Scientist: The target is a VOC family protein: MQKLTDIGLHPEQMLANLPVFLDRITALANELGLSLEQYQADHIALRVNDLDIAKALHQAWLAYGDEWSNNMINGRPIIVIGFHQPLNVGSWSIECLELPYPSDKTYPQEGWEHVEFVIPGKANNTDELKDVLESAFPLLEQEWPRLSEKGIKLKASSPSGEKERLPNPTYAFKKNGVCIKLHPCSLKDVIDSEYA

The starting minibinder is: GYSVSASSGDPEPFIARNVSVLVDILASFLYDGFDDYDPDSEYIFVGRDPDGDYFVFYFKEKDTIPVLEILLRYADAEDAERVRALLEYARQ

The predicted pose of the binder on its target:
């Protein structure tokens, strides 16, 4: 606890900074031409570089929710904690935290890193998801050529763990250490599909 | 515009034409890139070729080092120094 407080990563400190972080998410969405206020922000993720700090964060966040998942993905645990009280900011009610244990990469910034939004539609792969996104955001097709000029990085993926059974392709947009992810199924639904 | 995939085709002619823009894009990605490693996830680079045409370049995260190695073969001396630094970073 005191180590987390000293480096600014205590859950109380992170929750106090959440409105500032979500303002940065909103600014990125505006650059992308994405109107996200009507879509579910289903989870928020953090980054941590030190294994001992990750263990402390894991324990500290369990005071704020229950562990929904602990799966090995790409060689390290990714913890999902469902909040006892959803994080309410603006129109969004964020239901869970994604906490990846550190990998070989060192993150340039620790703390809040991305919010993931549910864009409903049938998409089993990244090509189908692109169609869903262009339907939901009609100006997005015109924005693709301009992303590089705006300094926005783009990645498409279909990440899965050994227990995950629901296809959930993802488009990620990143600028200045802030990332928006768009996927068709909430993280909770993906986790629940493991028990069906 | 047009699309090129490193994972399903021969990207070398495209890379050879676009060395400087790809080095700039890859340097930006590695400095402030995506944090989740997934070897089958796909980077999507959007840019302009030397004729001003928009391109969409797809390559899988596991192909990062192979793409950098192709870049190194076609880079001038200044870009080659940058590509070697990117390779050192990517191999960590």
């Amino acid at each position: 606890m005191q180590k987390l407080t000293d480096i600014g990563l205590h859950p109380e400190q992170m929750l106090a900074n959440l409105p500032v972080f979500l303002d940065r998410i909103t600014a990125l969405a505006n650059e992308l031409g994405l109107s996200l206020e009507q879509y579910q922000a289903d989870h928020i993720a953090l980054r941590v570089n030190d294994l001992d700090i990750a263990k402390a964060l894991h324990q500290a966040w369990l005071a704020y929710g229950d562990e929904w998942s602990n799966n090995m993905i790409n060689g390290r645990p990714i913890i999902v904690i469902g909040f006892h009280q959803p994080l309410n900011v603006g129109s969004w009610s964020i239901e869970c935290l994604e906490l990846p244990y550190p990998s070989d990469k060192t993150y340039p910034q620790e703390g809040w890193e991305h919010v993931e939004f549910v864009i409903p539609g049938k998409a089993n792969n990244t090509d189908e998801l692109k169609d869903v996104l262009e339907s939901a955001f009609p100006l997005l097709e015109q924005e693709w050529p301009r992303l590089s000029e705006k300094g926005i990085k783009l990645k498409a993926s279909s990440p899965s763990g050994e227990k995950e059974r629901l296809p959930n392709p993802t488009y990620a947009f990143k600028k200045n250490g802030v990332c928006i992810k768009l996927h068709p199924c909430s993280l909770k639904d993906v986790i629940d599909s493991e028990y069906a | 515009g047009y699309s090129v995939s490193a994972s399903s085709g021969d990207p070398e002619p495209f890379i050879a034409r676009n060395v400087s823009v790809l080095v700039d894009i890859l340097a930006s990605f590695l400095y402030d890139g995506f944090d989740d490693y997934d070897p089958d996830s796909e980077y999507i680079f959007v840019g302009r070729d030397p004729d001003g045409d928009y391109f969409v370049f797809y390559f899988k995260e596991k192909d990062t080092i192979p793409v950098l190695e192709i870049l190194l073969r076609y880079a001038d001396a200044e870009d080659a120094e940058r590509v070697r630094a990117l390779l050192e970073y990517a191999r960590q």

All structures and binding effects discussed here are computed, not measured.

What does V46T, in the binder's second strand, do?

Colleague: Computed binding goes up sharply. Valine rests against target Trp144 and Pro145. Threonine keeps that fit and adds hydrogen bonds to target Ser148 and the Pro145 backbone, so a hydroxyl on a similarly shaped side chain seems to suit this partly polar patch. This mutant becomes the working design.

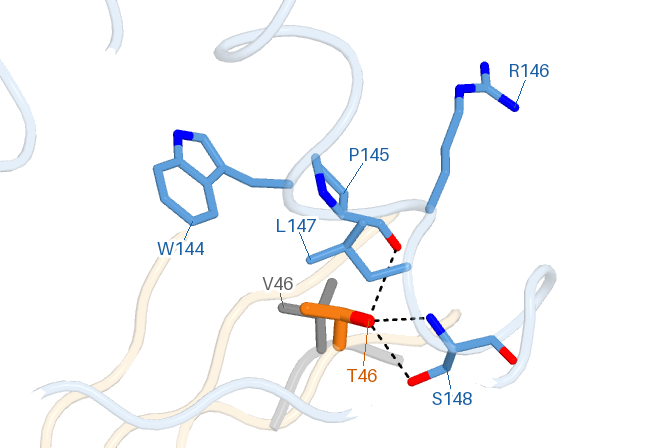
V46T is shown near target Trp144, Pro145 and Ser148, with the old side chain gray, the new one orange and target residues blue. Throughout, dashed lines are the polar contacts of just the one model drawn; only those that persist from model to model count as bonds in the text.

Scientist: What about E42I/V56T, in the second and third strands?

Colleague: The predicted effect is negative. Binder position 42 keeps its backbone pairing with target Ala156, but Thr56 gives up valine's contact with target Pro145, and binder Thr46 loses a hydrogen bond to target Ser148. Either substitution could be responsible, and neither is kept.

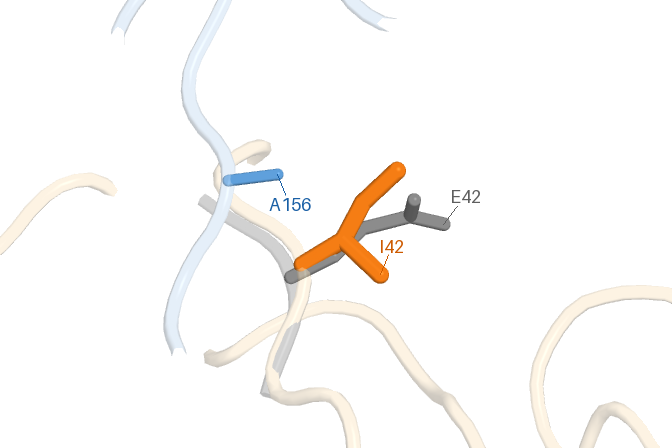
E42I is shown beside target Ala156.

Scientist: And D35N/T46I, in a loop and the second strand?

Colleague: That mutant is far less likely to bind, by the model. Neutral Asn35 loses aspartate's salt bridges to target Arg47 and Lys174. Binder Ile46 still lies against target Trp144 and Pro145 but has no hydroxyl to hydrogen-bond with. Both losses probably matter.

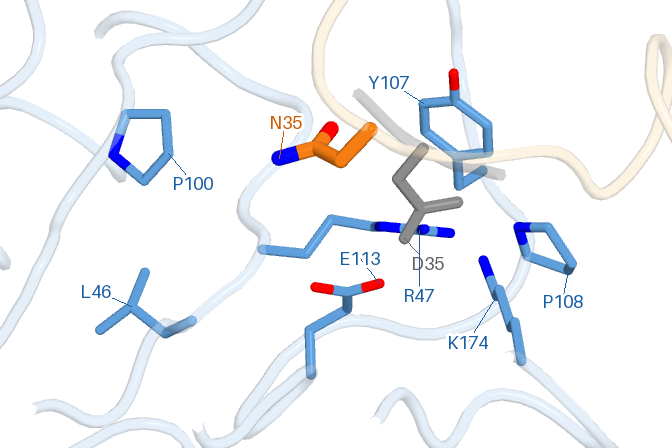
D35N appears with target Arg47, Tyr107, Glu113 and Lys174.

Scientist: How does S41Y/V56L fare?

Colleague: It is computed to be strongly unfavorable. In the working design, loop residue Ser41 sits against target Lys155 and Ser157, and binder Val56 against target Pro145. Larger side chains might crowd these spots, but the mutant cannot be placed reliably, so no contacts confirm that.

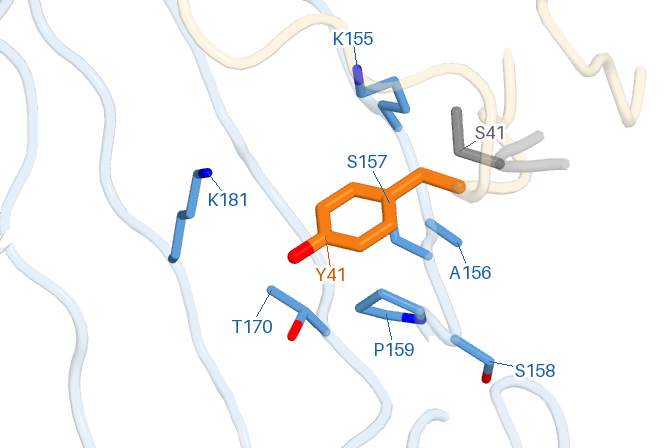
S41Y is overlaid on the working design's pose, near target Lys155, Ala156 and Ser157.

Scientist: What happens with S28Y/F29I, in the first helix?

Colleague: Computed binding goes down steeply. Tyr28 trades serine's side-chain hydrogen bond to target Lys153 for packing and backbone-mediated bonds with target Gly151 and Lys153. Binder Ile29 only grazes Lys153, whereas phenylalanine covers both it and target Leu154. The new contacts apparently cannot offset the lost ring, though neither substitution is tested alone.

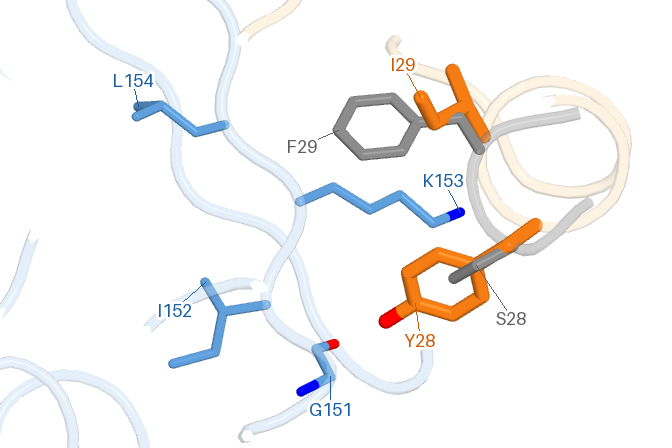
S28Y/F29I is drawn with target Gly151, Lys153 and Leu154.

Scientist: And the loop substitutions D35R/E61Q?

Colleague: By the model, that mutant is less likely to bind. Arg35 reaches target Tyr107 and the Thr106 backbone but forfeits the salt bridges to target Arg47 and Lys174. Binder Gln61 loses glutamate's bridge to target Lys155. Removing acids plausibly makes a poorer match for this basic surface.

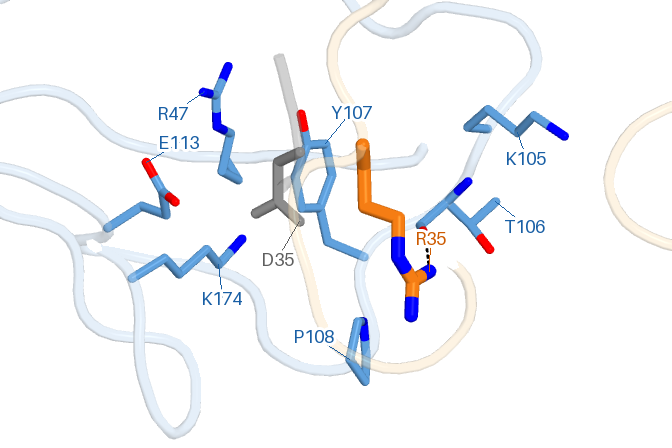
D35R is shown among target Arg47, Thr106, Tyr107 and Lys174.

Scientist: What does D32A do alone?

Colleague: Its predicted effect is strongly negative. Asp32, in the loop after the binder's first helix, forms a salt bridge with target Lys153. Alanine merely touches that lysine, while its backbone bonds to target Lys174. Binder Asp35 and Asp36 also rearrange their salt bridges, suggesting that Asp32 helps position the whole loop.

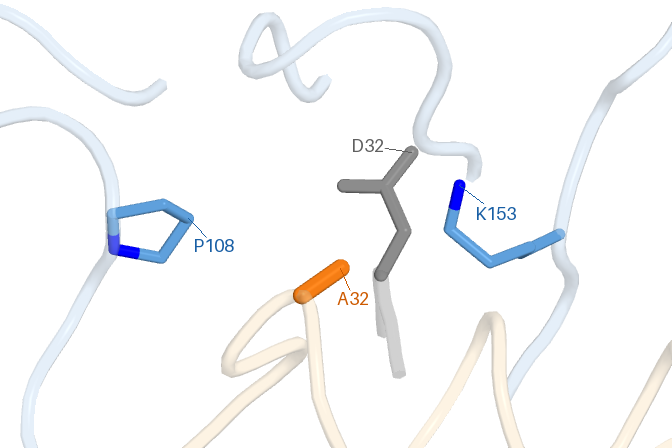
D32A appears beside target Pro108 and Lys153.

Scientist: How about F29H/Y37F?

Colleague: Computed binding drops a long way. The smaller, more polar His29 keeps contact with target Lys153 but loses Leu154. In the binder's loop, Phe37 retains the backbone bond to target Asn74, while Asp35 loses its bridge to target Lys174. The contacts point toward position 29 without clearing Y37F.

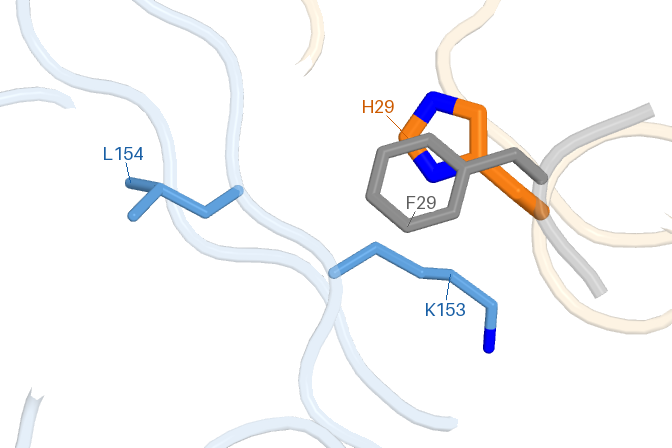
F29H is drawn with target Lys153 and Leu154.

Scientist: And F29Y/I44Y, in the first helix and second strand?

Colleague: The predicted effect is about neutral, so the working design stays. Tyr29 preserves the ring's packing and adds a hydrogen bond to the backbone of target Leu154. Binder Tyr44 still pairs with that leucine but touches target Ala156 in place of Tyr171. Both substitutions may be harmless, or they may cancel.

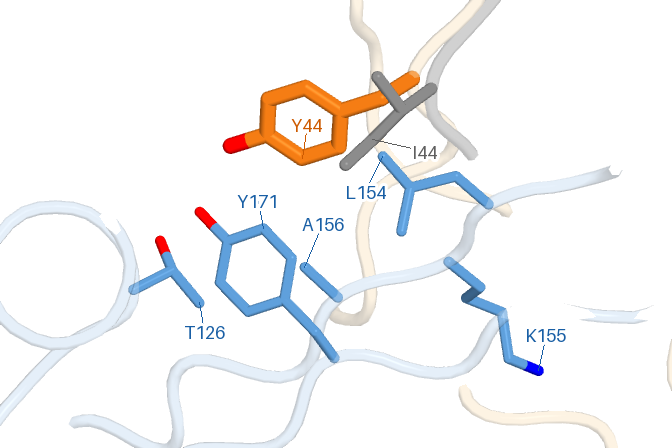
I44Y is shown near target Leu154, Ala156 and Tyr171.

Scientist: What comes of Y37L/Y58L?

Colleague: The pair is computed to be very unfavorable. Leu37 loses the backbone bond to target Asn74, and Leu58, in the binder's third strand, loses tyrosine's faint contact with target Lys130. Binder Asp35 and Asp36 also shed salt bridges, so the tyrosines may support the interface indirectly.

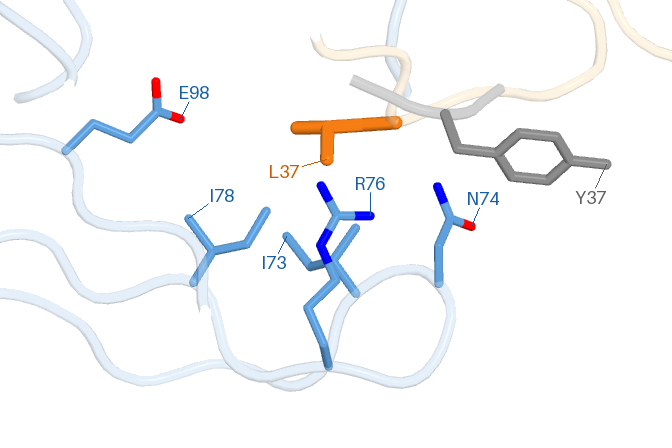
Y37L appears near target Asn74 and Arg76, with the earlier binder overlaid on the new pose.

Scientist: What about S28E/I44M?

Colleague: The model makes this mutant much less likely to bind. Despite its charge, Glu28 only leans on target Lys153, losing serine's hydrogen bond. Binder Met44 loses both the backbone pairing with target Leu154 and the contact with target Tyr171. Flexible methionine may hold the strand less well than isoleucine or tyrosine.

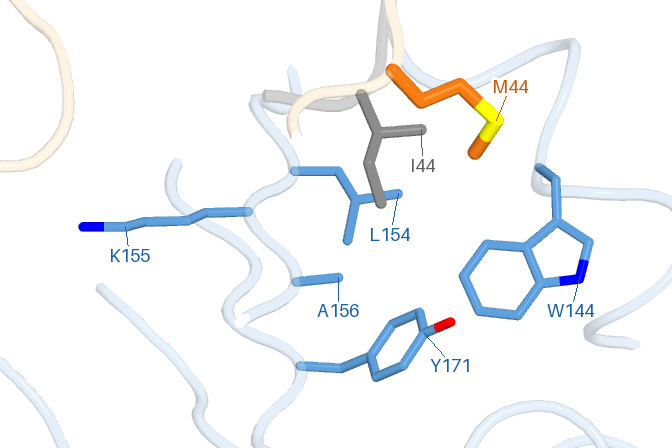
I44M is drawn with target Trp144, Leu154 and Tyr171.

Scientist: And F29A/D32L?

Colleague: Computed binding falls markedly. Ala29 touches target Lys153 but no longer reaches Leu154, and binder Leu32 cannot form aspartate's salt bridge to that lysine. Binder Phe34 and Ile44 lose some packing too, which suggests a wider loosening.

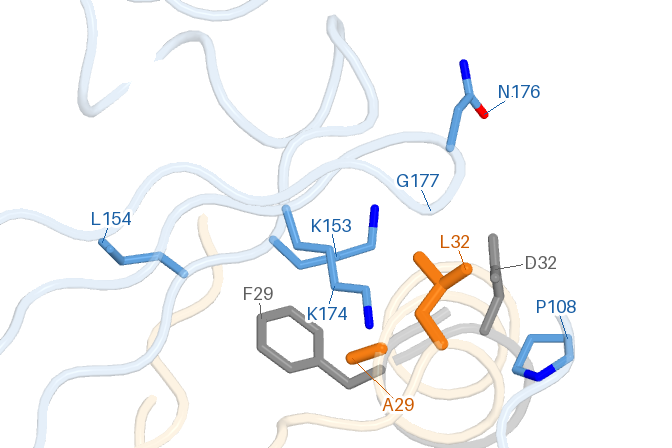
F29A/D32L is shown with target Lys153, Leu154 and Lys174.

Scientist: How does D35P/V56T turn out?

Colleague: The predicted effect is positive, and this becomes the working design. Pro35 rests against target Arg47 and Tyr107, giving up aspartate's salt bridges but also its likely repulsion from target Glu113. Binder Thr56 now hydrogen-bonds to target Trp144, which it does not do alongside E42I. Binder Ile44 and Thr46 also gain contacts with that tryptophan.

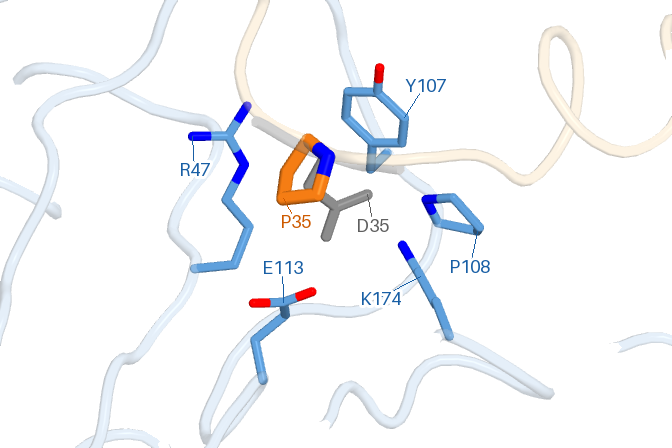
D35P appears among target Arg47, Tyr107, Glu113 and Lys174.

Scientist: What if P35D alone puts the aspartate back?

Colleague: That is computed to be strongly unfavorable, so proline stays. Asp35 regains the bridge to target Arg47 but not Lys174, and again sits near target Glu113. Binder Ile44 also loses contact with target Trp144. Here the acid seems to incur repulsion without enough compensation.

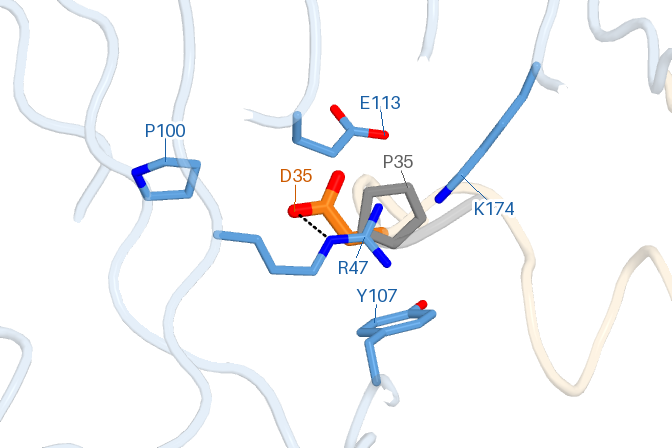
P35D is shown with target Arg47, Tyr107, Glu113 and Lys174.

Scientist: And the combination F29Y/P35D?

Colleague: Computed binding goes up, making this the working design. Tyr29 lies against target Lys153 and exchanges packing on target Leu154 for a hydrogen bond to its backbone. Binder Asp35 now bridges both Arg47 and Lys174 on the target, though Glu113 remains close. Only F29Y separates this mutant from the previous one, so tyrosine earns the credit in this setting, perhaps by steadying the neighboring loop.

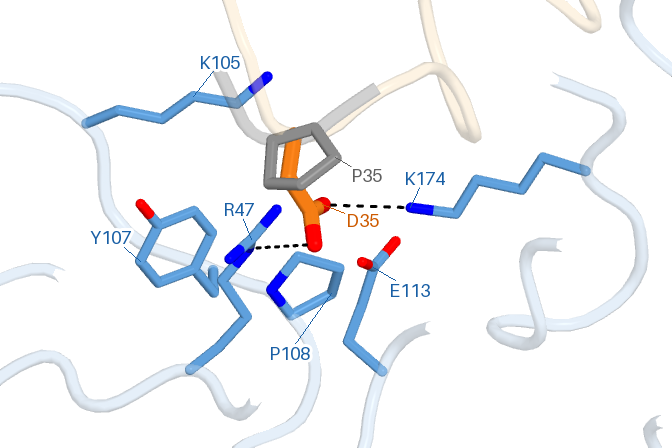
P35D is drawn near target Arg47, Lys105, Tyr107, Glu113 and Lys174.

Scientist: Which design comes out best overall?

Colleague: The one carrying F29Y/V46T/V56T, which by the model is far more likely to bind than the start. Its sequence is: GYSVSASSGDPEPFIARNVSVLVDILASYLYDGFDDYDPDSEYIFTGRDPDGDYFTFYFKEKDTIPVLEILLRYADAEDAERVRALLEYARQ

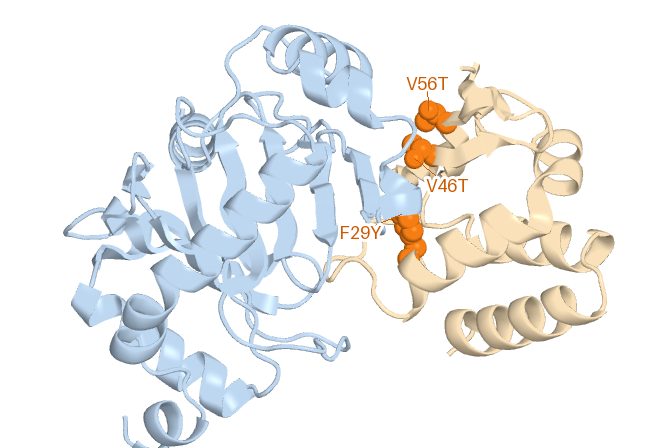
The whole complex shows the target in pale blue and the binder in pale orange, with the F29Y/V46T/V56T side chains as orange spheres.

Scientist: So what does this target want from a binder?

Colleague: The predictions favor a binder strand whose positions 42 and 44 pair with the backbone of target Ala156 and Leu154, with isoleucine at 44 for packing. Threonine at binder position 46 offers a hydroxyl to the target around Pro145 and Ser148. Binder Thr56 can bond to target Trp144, though its own contribution is uncertain.

They also favor a large aromatic ring at binder position 29, preferably tyrosine, with Phe34 lying across target Lys153 to Lys155 and binder acids at 32, 36 and 61 facing the target's lysines and arginine. At binder position 35, aspartate seems to do best when it reaches both Arg47 and Lys174 on the target, while proline is an alternative seen only alongside Phe29.

What they disfavor most directly is replacing binder Asp32 with alanine. From paired substitutions, and so less certainly, they also argue against smaller residues at 29, bulkier ones at 28 or 41, asparagine or arginine at 35, methionine at 44, isoleucine at 46, and leucine at 37, 56 or 58.